# Nanobody design against a bacterial methyltransferase

The target is a bacterial class I SAM-dependent methyltransferase.

Target sequence: MITAAEQRYKKQPQARFILSSVPYQVADFSAASGIFNVRMGRSDEEWWGYLKATLDSLDRTSRLGFAFNCLTSYSDADKMRDYLYYADPCLLFDHCKRFYSSNVALLHDYGLYEFTILVRKQ

Starting nanobody, numbered sequentially along the chain: QVQLQESGGGLVQAGGSLRLSCAASAAIDSRFVVGWYRQAPGKERAAAAAANAAGQGYAADSVKGRFTISRDNAKNTVYLQMNSLKPEDTAVYYCAAISVRYPGEEYWGQGTQVTVSS

Computed backbone of the complex, before any changes:
């Protein structure tokens, strides 16, 4: 499956698809898919720390922008699983606007139990 | 369609180790969480360990520090390393690939029995 972020960035030079929690090389664009869902038994504080640290790393190592997805708190409650994290899309959007860029898109219009946030940097 | 096949279960003494393997018939992409689930007698099936698309693995609190999930993407295989086994770990262990994006899309193995004797 191609995320909305991958569709927007697929022809950018030096784009990377991150499959690790801590990128250490700088790229023009980064996309992180499926890394913010398995919370397991971590507390809200531990999980938020992981999420913030990873987003800070993406911001630091992605010269022109980055994207990520999360499962949405708008998921049907009877389909949710207790070891997964379901994020409030508006709170993550607000966080990204406040700390990373004025140019943030929230994509939640493709009919899945997820959303995508795109952060473009100046 | 993805088919999953577990191996490595059996009888082991308390304090021992086992490594479970789950071979997938095709690559499992980022829409799936891959994990090991277990069902002890008289209990509901519960996640024991799961890995995200980046291969970051996490274990449930009851087995944290003892169980480690890992993936070999070249072989389409997921592993559960089980150390310091306790009689309470006795259960049928299932490998599963569960789509967290599309409700109802999930693939399960048939399960493998792990029995820990004291």
């Amino acid at each position: 499956m191609i995320t909305a972020a991958e569709q927007r960035y697929k022809k950018q030079p030096q784009a990377r698809f991150i499959l690790s929690s801590v990128p250490y090389q700088v790229a023009d664009f980064s996309a992180a898919s499926g890394i913010f869902n398995v919370r397991m038994g971590r507390s809200d504080e531990e999980w938020w720390g992981y999420l913030k640290a990873t987003l800070d790393s993406l911001d630091r190592t992605s010269r022109l922008g980055f994207a990520f997805n999360c499962l949405t708190s708008y998921s049907d409650a009877d389909k949710m699983r207790d070891y997964l994290y379901y994020a409030d899309p508006c709170l993550l959007f607000d966080h990204c606007k406040r700390f990373y860029s004025s140019n943030v898109a929230l994509l939640h219009d493709y009919g899945l139990y997820e959303f995508t946030i795109l952060v473009r940097k100046q | 369609q993805v088919q999953l096949q577990e191996s490595g279960g059996g009888l082991v003494q308390a304090g021992g180790s086992l490594r479970l393997s789950c071979a997938a018939s095709a690559a499992i992409d980022s829409r799936f969480v891959v994990g090991w689930y277990r069902q002890a007698p008289g209990k509901e099936r519960a996640a024991a360990a799961a890995a995200n698309a980046a291969g970051q693995g996490y274990a449930a609190d009851s087995v944290k520090g003892r169980f480690t999930i890992s993936r070999d993407n070249a072989k389409n295989t997921v592993y559960l390393q089980m150390n310091s086994l306790k009689p309470e770990d006795t259960a049928v262990y299932y490998c599963a690939a569960i789509s967290v994006r599309y409700p109802g899309e999930e693939y399960w193995g048939q399960g493998t029995q792990v029995t820990v004797s004291s």

All structures and binding changes described here are computed predictions, not measurements.

## 1. D29→G + Y58→F

With D29→G + Y58→F in place, the binder is predicted to hold the target more loosely than the starting design, which remains the reference. Position 29, in CDR1, makes no steady contact in either form. In CDR2, F58 lies against target V38, M40 and R42, just as tyrosine does.

The differences appear nearby. Binder A54 gains contact with target S20, but hydrogen bonds are lost from binder A53 to target G34 and from binder Q56 to target S21. These losses may explain the decline, though either mutation could be responsible.

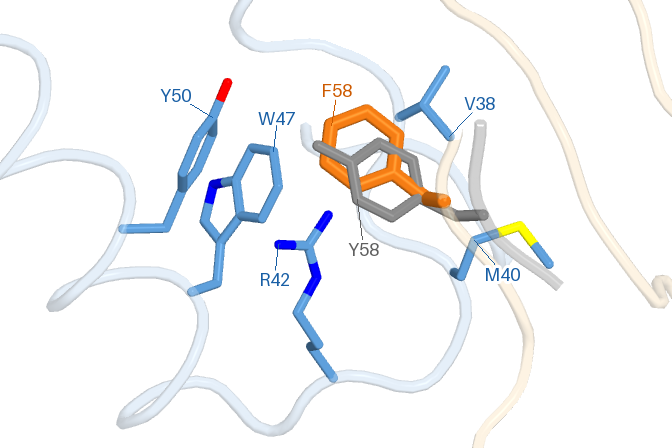
Y58→F beside target V38, M40 and R42, with the old side chain gray, the new one orange and target residues blue. The close-ups each come from a single predicted structure, whose polar contacts are dashed; a bond that most other predictions lack is treated as absent in the text.

## 2. E106→R

E106→R probably makes a much worse binder: the model cannot place it on the target with confidence. In the reference, this CDR3 glutamate forms a salt bridge with target R81. Arginine reverses the charge, presumably turning attraction into repulsion. The mutation is discarded.

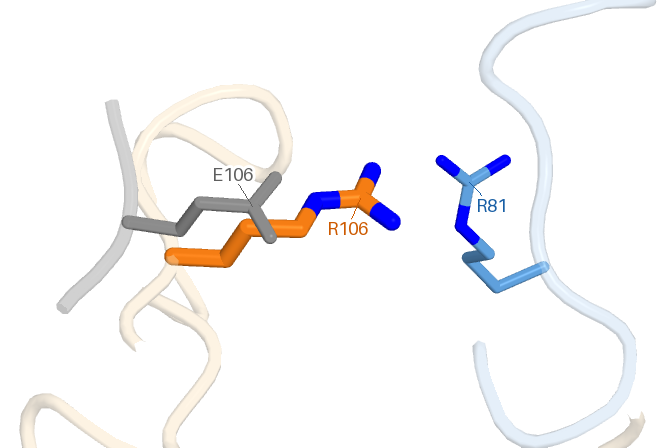
E106→R beside target R81.

## 3. S30→P + A54→Y + Y102→H

Predicted binding is severely impaired in the S30→P + A54→Y + Y102→H variant, and no reliable complex emerges. In the reference, binder S30 grazes target S33, binder A54 grazes target L19, S20 and I35, and binder Y102 rests on target L112. Proline could constrain CDR1, tyrosine could crowd CDR2, and histidine offers leucine less nonpolar surface. These effects cannot be separated, and the reference stands.

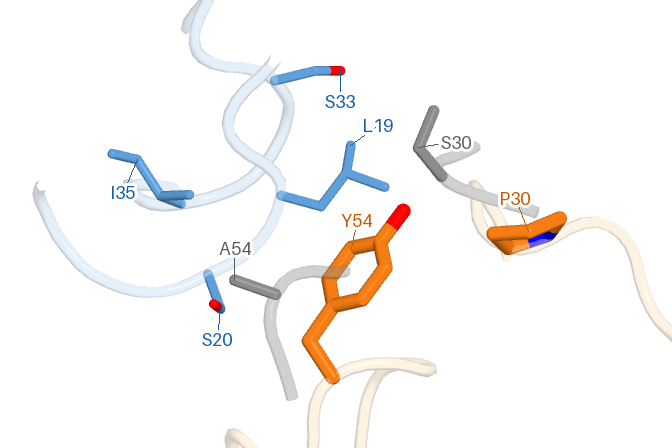
A54→Y and S30→P near target L19, S20, S33 and I35.

## 4. A59→G

Once A59→G is introduced, the binder is expected to bind more tightly. This CDR2 position only brushes target M40, before and after, so the contacts do not explain the gain. Glycine may let the neighboring backbone settle more comfortably. The variant becomes the reference.

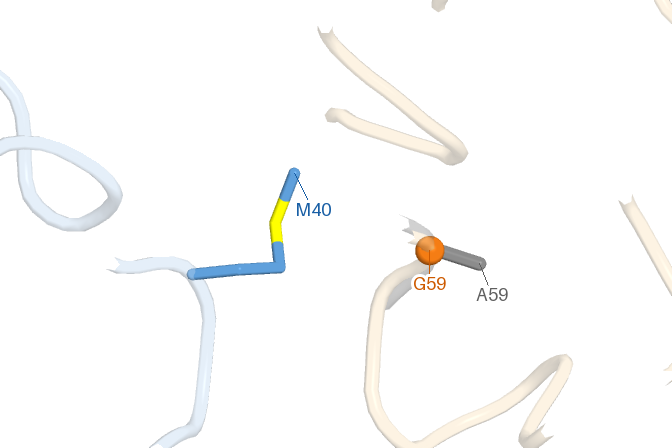
A59→G beside target M40.

## 5. E106→R

E106→R, now combined with G59, is again probably a far weaker binder, with no dependable modelled pose. Glycine at 59 evidently does not compensate for giving up the salt bridge to target R81. The reference keeps E106.

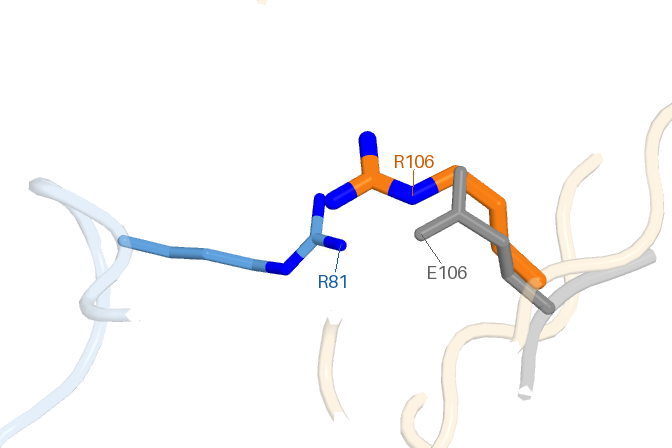
E106→R near target R81, with the variant overlaid on the earlier design's pose.

## 6. S30→L + A53→I + G59→M

In predicted binding, S30→L + A53→I + G59→M falls far below the reference and is set aside. Binder A53 ordinarily sits against target G34, joined by a hydrogen bond between their backbones, while binder S30 and G59 lie at the fringe. All three replacements add hydrophobic bulk, and branched isoleucine might disturb the backbone pairing. Without a trustworthy pose, the cause remains open.

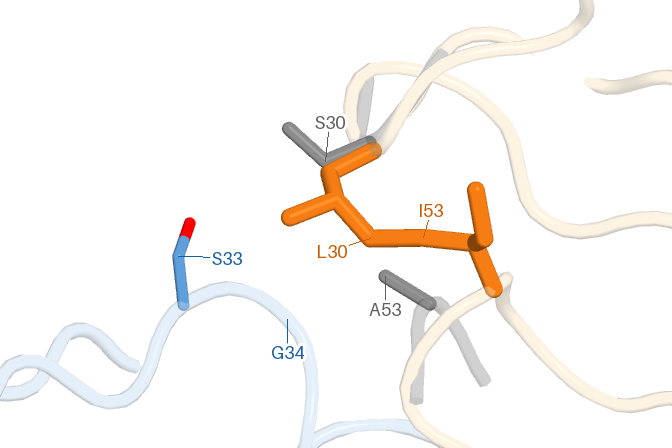
A53→I and S30→L near target S33 and G34, overlaid on the earlier design's pose.

## 7. S30→N + G59→H

With S30→N + G59→H, the binder is modelled as binding more loosely. N30 forms a hydrogen bond to target S33, which serine only grazes, while H59 loses the light contact with target M40.

The pose also shifts. Binder N52 gains hydrogen bonds to target G34 and N37, and binder V33 reaches target Y83. However, binder Y37 stops packing against that tyrosine, and binder A53 loses its hold on target G34. The new contacts apparently do not repay those displaced, and the reference is unchanged.

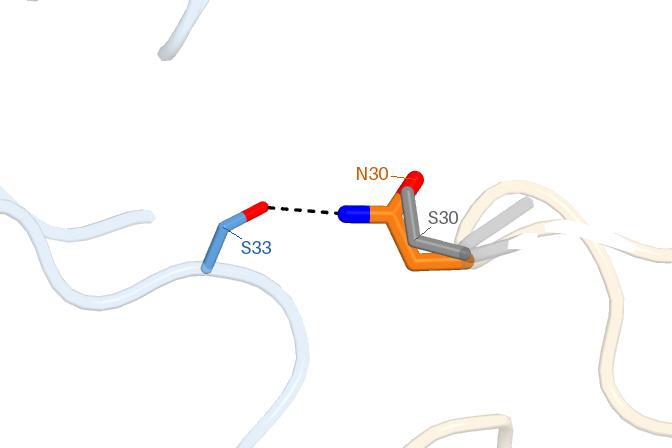
S30→N beside target S33.

## 8. A53→E + P103→W

A53→E + P103→W is probably a better binder, according to the model. E53 preserves alanine's packing and backbone hydrogen bond with target G34, so this position can accept a longer side chain. In CDR3, proline contacts target K79 and Y113; tryptophan gives up K79 but both packs against Y113 and hydrogen-bonds to it.

That bond is a plausible source of the gain, although neither mutation is tested alone. Both enter the new reference.

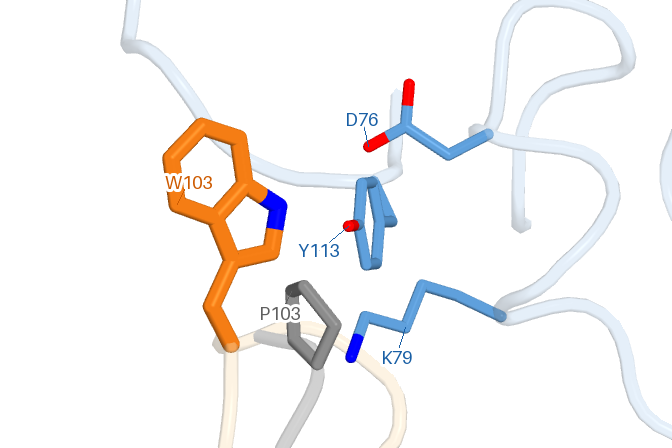
P103→W among target D76, K79 and Y113.

## 9. Y58→E

Binding is predicted to be impaired by Y58→E. Tyrosine spans target V38, M40 and R42. Glutamate keeps M40 and forms a salt bridge with R42, but loses V38. This suggests that covering the nonpolar patch is worth more here than pairing with the adjacent charge. The reference retains Y58.

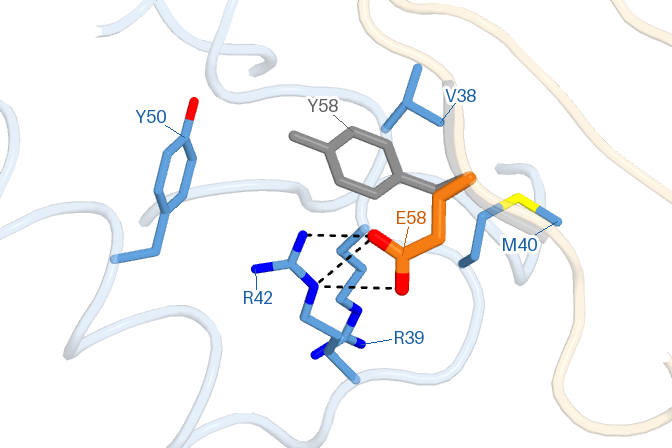
Y58→E near target V38, M40 and R42.

## 10. R101→G

Once R101→G is made, predicted binding weakens sharply and the pose becomes uncertain. This CDR3 arginine packs against target E114 and forms a salt bridge with it, while its backbone hydrogen-bonds to that of target Y113. Glycine removes the side-chain interactions and may also loosen the loop. The reference keeps arginine.

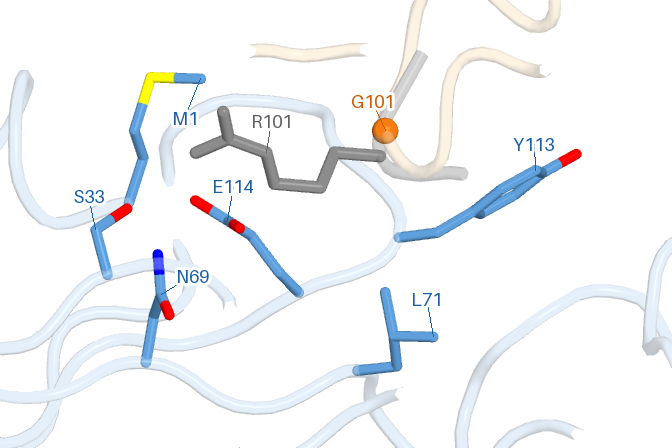
R101→G near target Y113 and E114, overlaid on the earlier design's pose.

## 11. V33→S + R101→Y

V33→S + R101→Y is probably a much poorer binder, for which the model finds no convincing placement. Serine reduces the nonpolar surface that binder V33, in CDR1, presents to target V38. Tyrosine supplies bulk at 101 but no positive charge for target E114. Either change could be costly, and neither is kept.

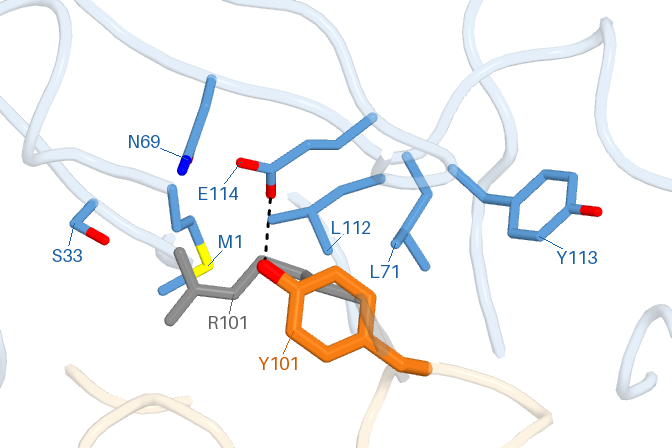
R101→Y with target residues including S33, L71, Y113 and E114.

## 12. A50→Y + Y58→V

Computed binding is greatly impaired for A50→Y + Y58→V, which also lacks a credible pose. Binder A50, in CDR2, lies against target Y83, where a tyrosine ring may not fit. Valine at 58 may meanwhile be too short to cover target V38 and M40. Both explanations are tentative, and the reference stands.

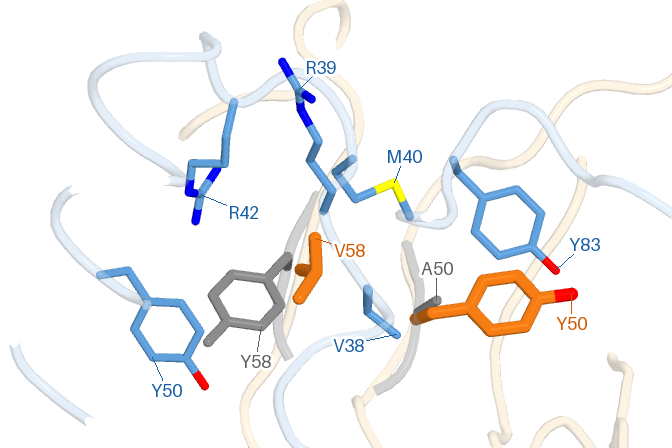
Y58→V and A50→Y near target V38, M40, R42 and Y83, overlaid on the earlier design's pose.

## 13. V33→D + Y58→H

With V33→D + Y58→H, the binder is expected to bind far more loosely. Valine packs against target V38, whereas D33 merely skims target V38 and L84. H58 retains target V38 and M40 and exchanges R42 for W47. Binder A50 also loses target Y83, and binder E53 loses its backbone bond to target G34.

A charge and a polar ring probably suit this hydrophobic surface poorly. The variant is dropped.

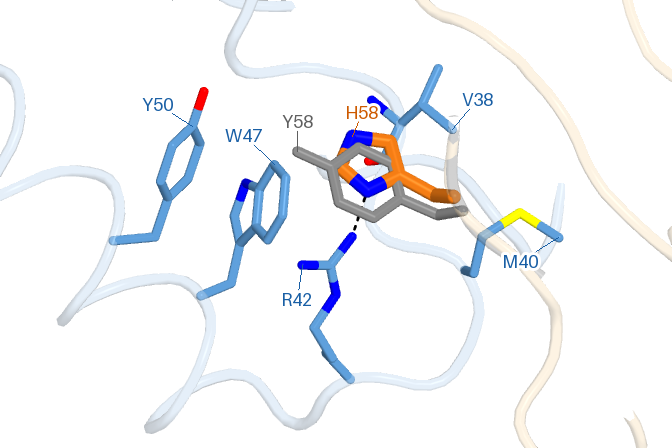
Y58→H among target V38, M40, R42 and W47.

## 14. R101→F

R101→F probably gives a far worse binder, again without a reliable predicted complex. Phenylalanine is large but cannot form the salt bridge with target E114. Taken with the glycine and tyrosine variants, this suggests that arginine's charge and reach matter more than bulk. R101 stays.

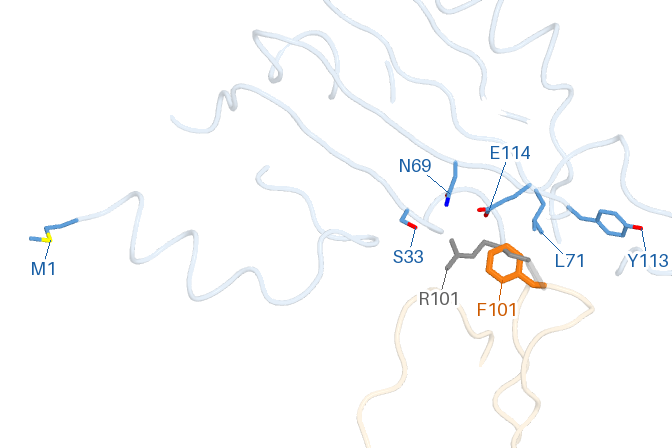
R101→F with target residues including L71, Y113 and E114.

## 15. A54→G + I98→F

Predicted binding is heavily impaired in A54→G + I98→F. Binder position 54 remains peripheral, its faint contacts moving from target G34 and I35 to L19 and G34. In CDR3, F98 keeps isoleucine's contact with target R81 and adds Y83, while binder Y58 gains target W47.

However, binder A47 loses target Y83, and the backbone bond between binder E53 and target G34 disappears. The larger ring may displace its neighbors, or glycine may loosen CDR2. Neither mutation is carried forward.

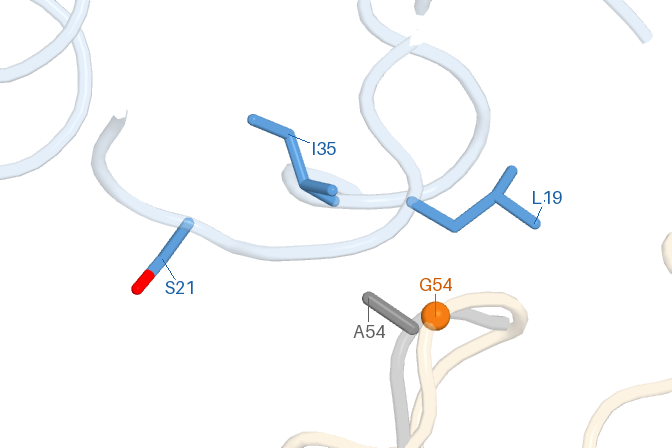
A54→G near target L19, S21 and I35.

## 16. V33→I + A50→V + Y58→I

Once V33→I + A50→V + Y58→I is introduced, the binder is predicted to bind more tightly. I33 maintains the contact with target V38. V50 keeps target Y83 and also reaches V38 and M40, which alanine does not. I58 retains target V38 and M40 and trades R42 for W47. Binder W103 no longer packs against target Y113.

All three aliphatic side chains converge on target V38, suggesting a closer hydrophobic fit, though their individual contributions are unknown. This variant becomes the reference.

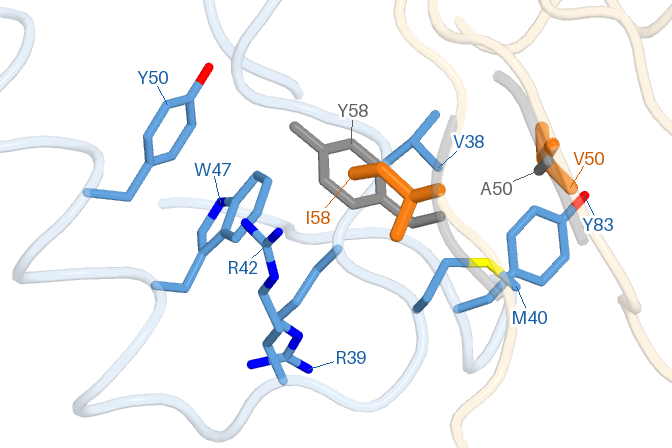
Y58→I and A50→V among target V38, M40, W47 and Y83.

## The resulting design

The best design overall carries V33→I + A50→V + A53→E + Y58→I + A59→G + P103→W. Its interface is modelled with confidence, and it is predicted to bind far better than the starting nanobody.

Final sequence: QVQLQESGGGLVQAGGSLRLSCAASAAIDSRFIVGWYRQAPGKERAAAAVANEAGQGIGADSVKGRFTISRDNAKNTVYLQMNSLKPEDTAVYYCAAISVRYWGEEYWGQGTQVTVSS

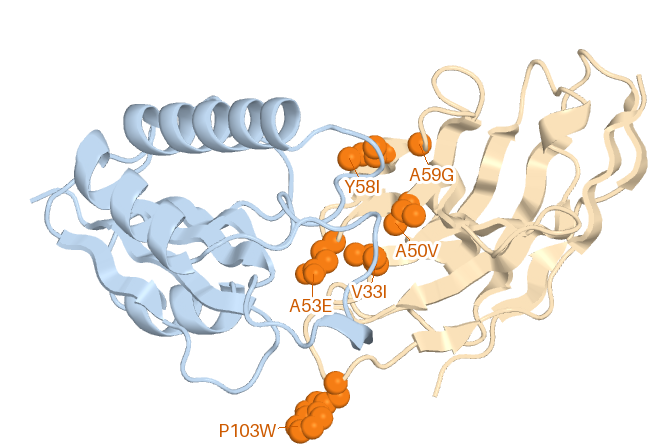
The whole final complex, with the target pale blue, the binder pale orange and side chains that differ from the start as orange spheres.

## What the target asks of a binder

The predictions favor medium-sized aliphatic side chains over target V38, M40, W47 and Y83, supplied together by binder I33, V50 and I58. Framework Y37 and A47 complete the packing around target Y83, with Y37 adding a hydrogen bond. Variants with polar residues at binder 33, charged or polar replacements at 58, or new aromatic rings at 50 or 98 fare worse, though mostly in combination with other mutations.

The clearest predicted requirements are the CDR3 charges: arginine at binder 101 for target E114, and glutamate at binder 106 for target R81. Removing the first or reversing the second should be avoided. Around them, binder I98, V100 and Y102 pack against target R81, L71 with L84, and L112, respectively.

At the margins, the predictions favor glycine at binder 59 and, as a pair, E53 and W103. They also favor preserving the binder's fit against target G34 and Y83, since added contacts do not help in the variants that loosen both.